Antibody Fv designs against a Chloroflexota glyoxalase-like domain-containing protein

Target, whose residues carry no chain tag below: MPIIAKMTLVANNIPAMVTYYNAVLDAGFEPIPGAPDGFHRGQIAGIETLLCPNHIAQVEAKQNRQQFDFIVDDITLTMHTALDTGAQIIEAIREQDGIQTASVYDPDGNSMVFIQKVTSSEEAI

Starting Fv, with heavy (HC) and light (LC) chains each numbered sequentially: VH: EVQLQESGTELVKPGASVKISCKASGYTSTNYFMHWVKQRPEQGLEWIGYIFLESGYTKYNEKFKVKATLTADQSSSTAYMQLNSLTSEDSAVYFCKRRNTRKPLIDYWGQGTTLTVSS VL: DIELTQSPSSLSASLGGKVTITCKASQDVYGFLGWYQHKPGKGPRLLIHYTDKLEPGIPSRFRGSGSGRDYSFSISNLEGGDIATYYCLQDVKGLTFGGGTKLEIK

All structures and effects on binding here are computed from a model's assessment of the interface, not measured.

1. What do HC p.Ser55Asp in CDR-H2 and HC p.Arg102Phe in CDR-H3 do to the starting Fv? Predicted affinity falls sharply. HC Ser55 originally hydrogen-bonds to target Thr19, while HC Arg102 only grazes Asp26 and Leu77. The variant cannot be placed reliably, so its contacts offer no explanation, and the start remains the working design.

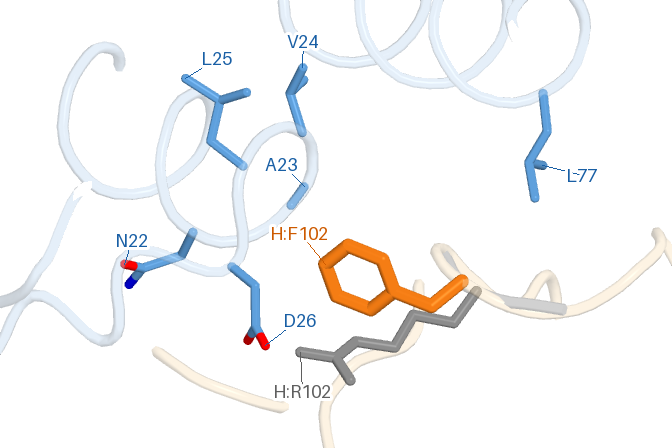
HC p.Arg102Phe near target Asn22 to Asp26 and Leu77, with the old side chain gray, the new one orange and the target blue. These views use one predicted model apiece and draw its polar contacts as dashes; only those that persist from model to model count as bonds in the text.

2. How does HC p.Phe52Ile in CDR-H2 fare with HC p.Leu105Phe in CDR-H3? The design is predicted to bind worse and is dropped. HC Phe105 gains packing against Leu77 and His80, but HC Ile52 no longer covers Thr19 and Ala23, and the HC Ser55 hydrogen bond disappears. A branched side chain may fit this helix less well than a flat ring.

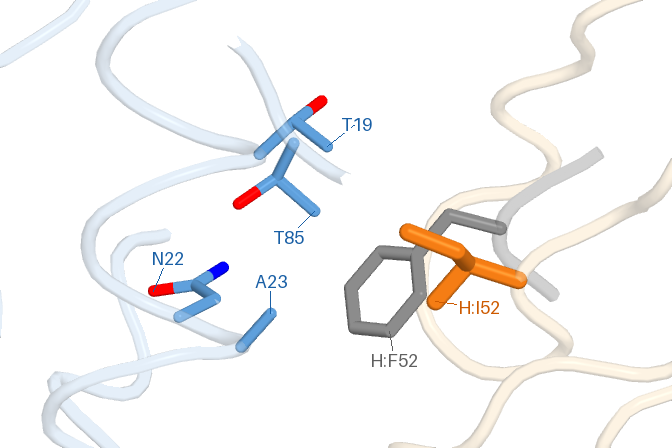
HC p.Phe52Ile beside target Thr19, Asn22, Ala23 and Thr85.

3. What follows from HC p.Asn31Arg in CDR-H1 and LC p.Asp91Ser in CDR-L3? Predicted affinity rises, and this becomes the working design. HC Arg31 forms a salt bridge with Asp26, which the asparagine only brushed. LC Ser91 removes a negative charge near Asp84 and hydrogen-bonds to His80. Both suit an acidic surface, and either could account for the gain.

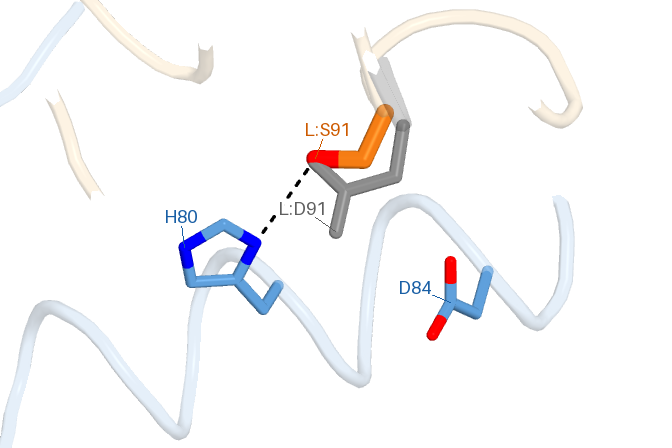
LC p.Asp91Ser beside target His80 and Asp84.

4. What about HC p.Tyr57His in CDR-H2 with HC p.Arg99Asn in CDR-H3? Predicted binding is much worse, and neither is kept. In the working design, HC Tyr57 lies against Pro15, Ala16 and Thr19, while HC Arg99 rests on His80 and pairs with Asp84. Losing that charge pair may matter, but the variant has no dependable pose to check.

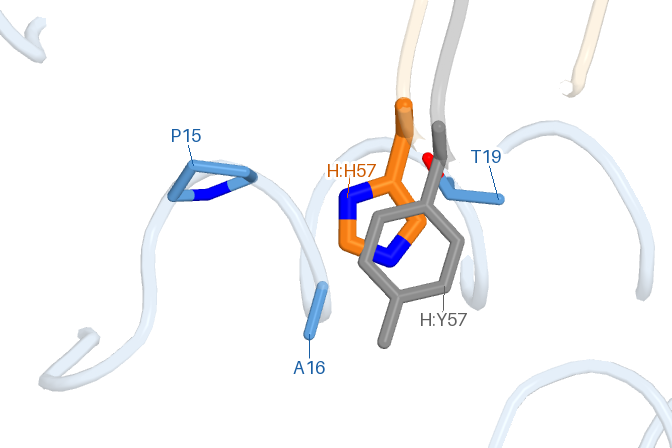
HC p.Tyr57His beside target Pro15, Ala16 and Thr19.

5. How do HC p.Ser55Asp and HC p.Arg102Phe fare now, joined by LC p.Leu95His in CDR-L3? The design is predicted to bind better, and all three carry forward. LC His95 hydrogen-bonds to Asp84, where leucine made no lasting contact, and HC Asp55 keeps the bond to Thr19. HC Phe102 gives up the arginine's salt bridge to Asp26 and only skims Leu77. The contrast with design 1 suggests that this pair depends on LC His95, the design 3 substitutions, or both.

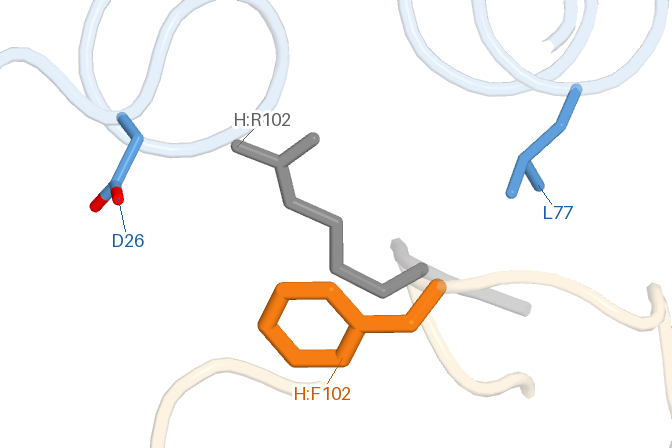
HC p.Arg102Phe near target Asp26 and Leu77.

6. What is the effect of HC p.Phe52Tyr with HC p.Asn100Asp in CDR-H3? Predicted affinity rises, making this the working design. HC Tyr52 still covers Thr19 and Ala23, and HC Asp100 loses the asparagine's faint contact with Leu77. Elsewhere, HC Phe102 settles against Ala23, Val24 and Leu25, while HC Arg31 loses its backbone bonds to Asn22 and Ala23. The new hydrophobic packing may explain the gain, though neither substitution can be credited alone.

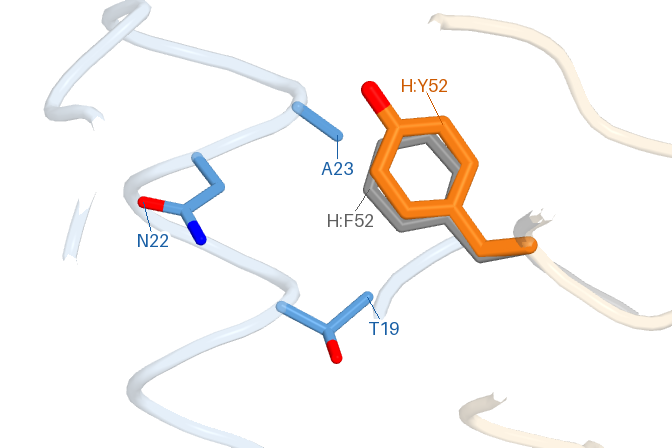
HC p.Phe52Tyr beside target Thr19, Asn22 and Ala23.

7. What happens with HC p.Gly56Leu and HC p.Tyr57Gly in CDR-H2? Predicted affinity holds about level, and the working design stays. HC Leu56, like the glycine before it, makes no steady contact, and HC Gly57 surrenders the ring's packing against Pro15, Ala16 and Thr19. New contacts from HC Phe33, HC Tyr52 and HC Asp55 along the same helix may compensate.

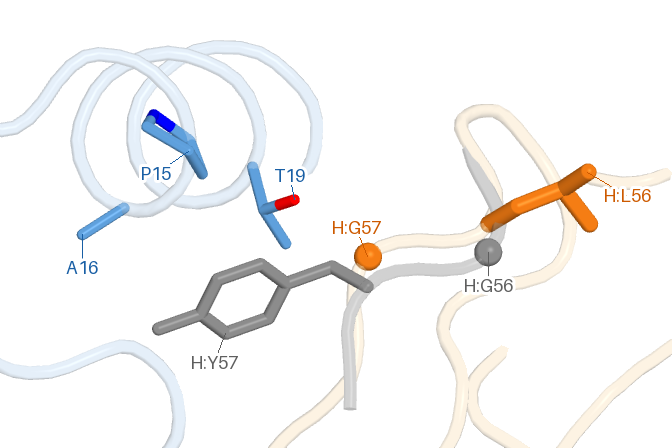
HC p.Tyr57Gly and HC p.Gly56Leu near target Pro15, Ala16 and Thr19.

8. Do HC p.Glu54Asn in CDR-H2 and LC p.Lys93Gln in CDR-L3 change anything? Predicted binding is essentially unchanged, and neither is adopted. Neither original residue holds the target, and afterward HC Asn54 merely brushes Asn22. These charges seem to lie too far out to matter much.

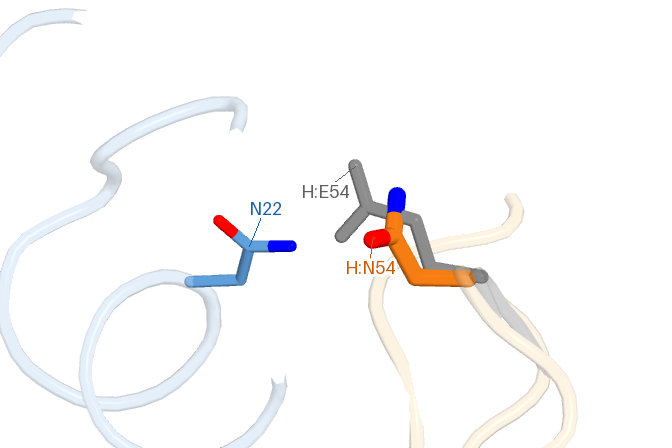
HC p.Glu54Asn near target Asn22.

9. What comes of HC p.Arg31His with LC p.Tyr30Ala in CDR-L1? Predicted affinity drops steeply, so both are discarded. Histidine, shorter and mostly uncharged, loses the salt bridge to Asp26, and alanine loses the tyrosine's packing against Ile89 and Ala92. HC Leu105 also leaves Leu77. Either substitution could be responsible.

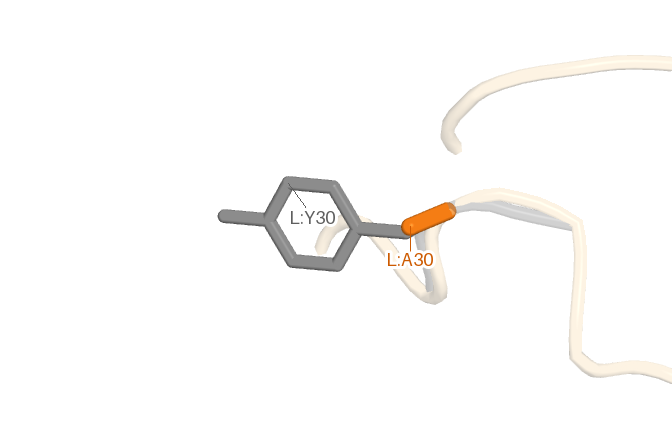
LC p.Tyr30Ala, with the old binder laid onto the new pose and no target residue close enough to draw.

10. How does HC p.Thr101Gly in CDR-H3 do alongside LC p.Lys53Arg in CDR-L2? The design is predicted to bind worse and is set aside. HC Gly101 trades packing against Ala23 for a backbone hydrogen bond to Thr81. LC Arg53 keeps the lysine's contact with Thr76 and adds a hydrogen bond. Lost packing or a floppier CDR-H3 may outweigh the new bonds.

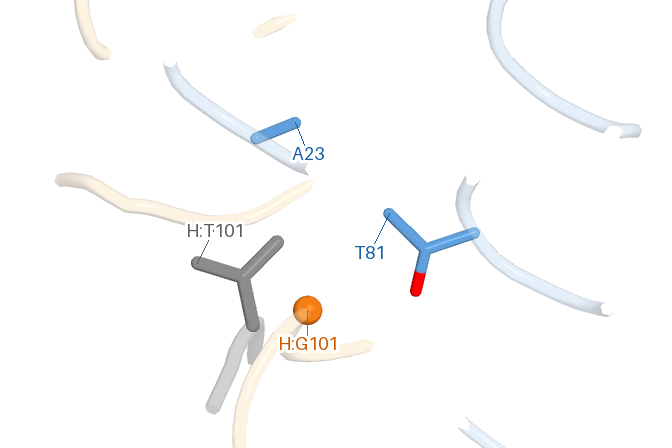
HC p.Thr101Gly beside target Ala23 and Thr81.

11. And HC p.Arg31Lys with LC p.Tyr30Gly? Predicted affinity stays about the same, as does the working design. HC Lys31 preserves the Asp26 salt bridge, LC Gly30 retains only a trace of contact with Ala92, and HC Arg99 gains bonds to Thr81 and Asp84. Since the LC Tyr30 ring can go here, the lost charge looks the likelier cause in design 9.

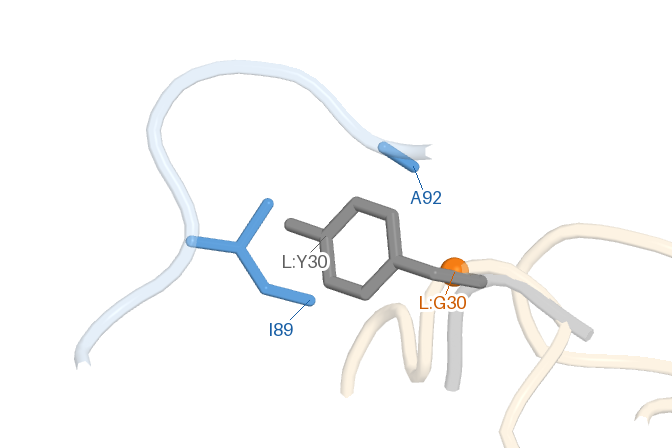
LC p.Tyr30Gly near target Ile89 and Ala92.

12. What do HC p.Tyr50Trp in CDR-H2, HC p.Tyr57His and HC p.Phe102Leu do together? Predicted affinity falls, and none is retained. HC Trp50 reproduces the tyrosine's packing and backbone hydrogen bond at Asp84, while HC His57 keeps Ala16 and Thr19 but loses Pro15. HC Leu102 abandons the stretch from Ala23 to Asp26 and only grazes Leu77, plausibly the main cost.

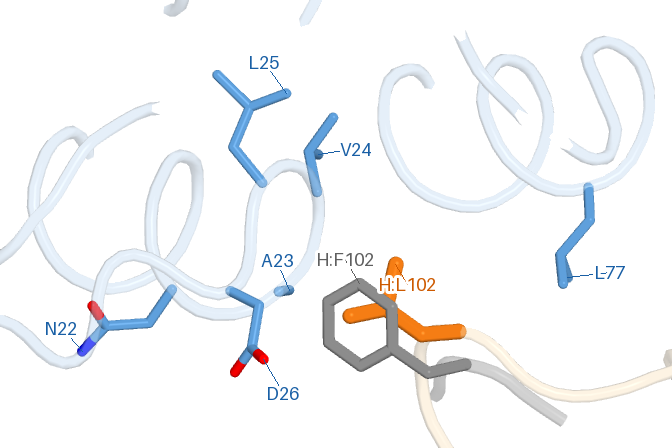
HC p.Phe102Leu near target Asn22 to Asp26 and Leu77.

13. Where do HC p.Arg31Tyr and HC p.Tyr57Leu lead? To much worse predicted binding, so the working design stands. HC Leu57 still meets Pro15 and Thr19, but HC Tyr31 loses Asp26, and a salt bridge from HC Arg99 to Asp84 does not make up the difference. With designs 9 and 11, this points to positive charge at HC position 31.

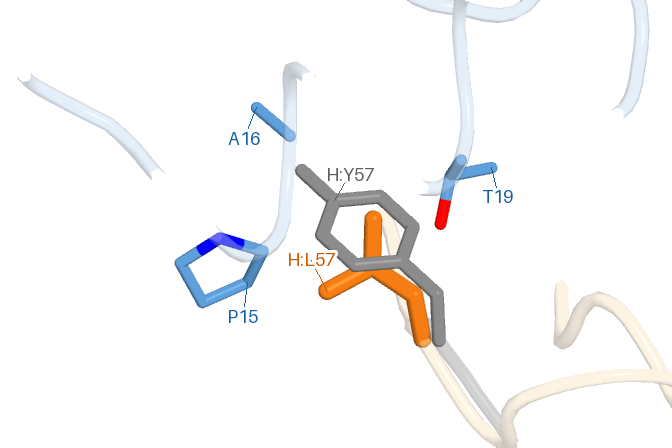
HC p.Tyr57Leu beside target Pro15, Ala16 and Thr19.

14. What if HC p.Tyr57Leu comes with LC p.Phe32Leu in CDR-L1 and LC p.Tyr50Asn in CDR-L2? Predicted affinity plunges, and all are discarded. In the working design, LC Phe32 nestles among Met79, His80, Leu83, Ile89 and Ile93, and LC Tyr50 lies against Thr76, His80 and Ile93. Smaller side chains probably cover this largely hydrophobic patch poorly, though the variant gives no trustworthy pose.

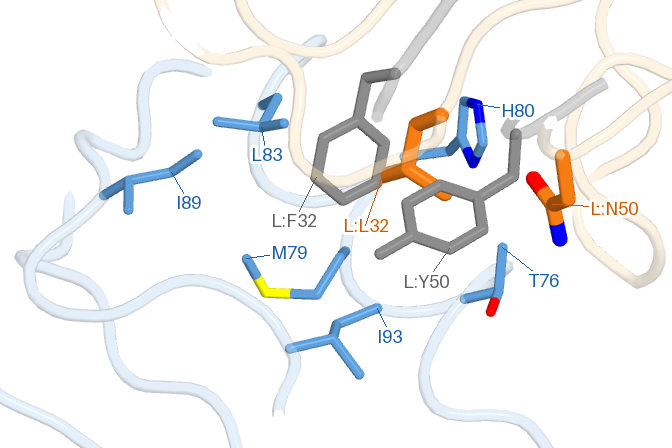
LC p.Phe32Leu and LC p.Tyr50Asn, laid onto the earlier design's pose, near target Thr76, Met79, His80, Leu83, Ile89 and Ile93.

15. How about HC p.Tyr57Arg with LC p.Tyr50Glu? This design is predicted to bind far worse and is not kept. Both substitutions put charges where rings lay against mostly uncharged surfaces, around Pro15 and Ile93 respectively. Burying those charges could be costly, but the complex is too uncertain to show it.

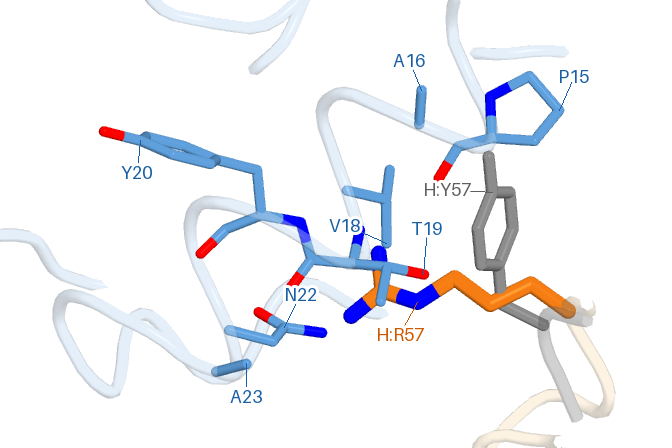
HC p.Tyr57Arg, laid onto the earlier design's pose, near target Pro15, Ala16, Thr19 and Ala23.

16. What results from HC p.Tyr57Gly, HC p.Lys103Asp in CDR-H3 and LC p.Val92Ala in CDR-L3? Predicted affinity falls heavily, leaving the working design in place. HC Gly57 again sheds the ring's packing, HC Asp103 loses a slight contact with Leu77, and LC Ala92 grazes Leu83 as valine did. HC Phe102 also slips off Ala23 and Leu25. Because HC Gly57 is tolerated in design 7, the charge reversal near an acidic target is a reasonable suspect, though it is not isolated.

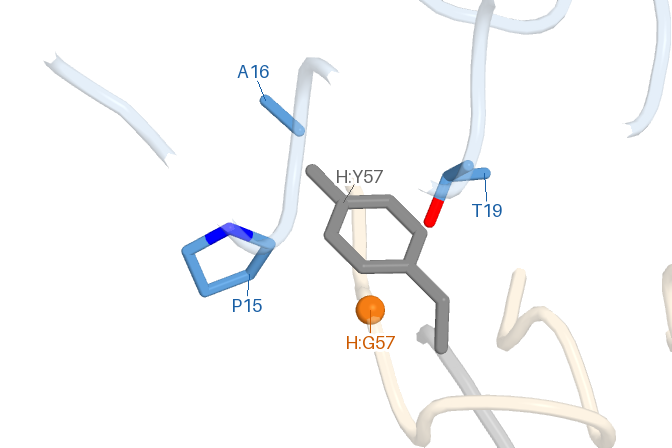
HC p.Tyr57Gly near target Pro15, Ala16 and Thr19.

17. What do HC p.Tyr57Thr and LC p.Ser91Trp bring? Predicted binding is far worse, and both are dropped. HC Thr57 hydrogen-bonds to Thr19 but leaves Pro15 and Ala16. LC Trp91 presses against Thr76, His80 and Leu83, where serine by now makes only light contact. Meanwhile LC Phe32 loses His80, LC Lys53 loses Thr76 and HC Leu105 loses Leu77, suggesting that the bulky ring displaces its neighbors.

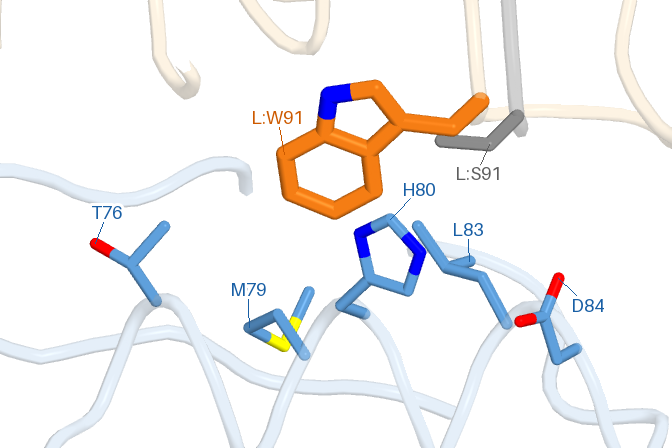
LC p.Ser91Trp beside target Thr76, Met79, His80, Leu83 and Asp84.

Design 6 is the best overall and is predicted to bind far better than the start, with a confidently modelled interface. It carries HC p.Asn31Arg, p.Phe52Tyr, p.Ser55Asp, p.Asn100Asp and p.Arg102Phe, plus LC p.Asp91Ser and p.Leu95His.

Its sequence: VH: EVQLQESGTELVKPGASVKISCKASGYTSTRYFMHWVKQRPEQGLEWIGYIYLEDGYTKYNEKFKVKATLTADQSSSTAYMQLNSLTSEDSAVYFCKRRDTFKPLIDYWGQGTTLTVSS VL: DIELTQSPSSLSASLGGKVTITCKASQDVYGFLGWYQHKPGKGPRLLIHYTDKLEPGIPSRFRGSGSGRDYSFSISNLEGGDIATYYCLQSVKGHTFGGGTKLEIK

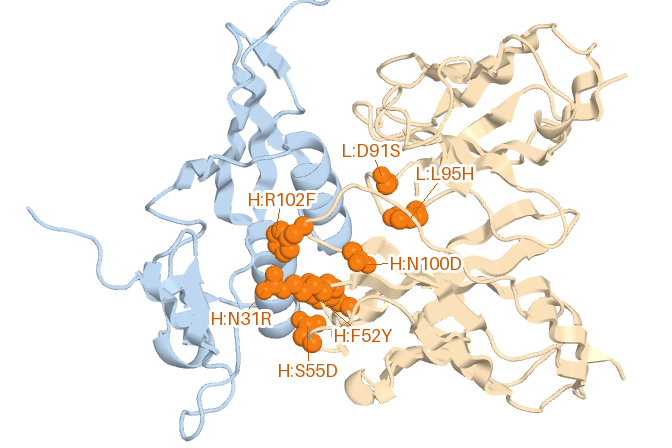
The whole final complex, with the target pale blue, the binder pale orange and side chains that differ from the start as orange spheres.

For this target, the predictions favor aromatic cover of two helices and nearby residues: HC Tyr52 over Thr19 and Ala23, HC Phe102 along Ala23 to Asp26, and LC Phe32 and LC Tyr50 around His80 and Ile93. They favor arginine or lysine at HC position 31 for Asp26, and hydrogen-bond partners at HC position 55 for Thr19 and at HC position 50 and LC position 95 for Asp84. LC position 91 appears best small and neutral, and HC Arg99, HC Thr101 and HC Lys103 seem worth keeping. The rings of HC Tyr57 and LC Tyr30 can be spared in some combinations. With the caveat that substitutions come in groups, the predictions argue against shrinking the central rings, adding negative charge at LC position 50 or HC position 103, and crowding His80 with extra bulk.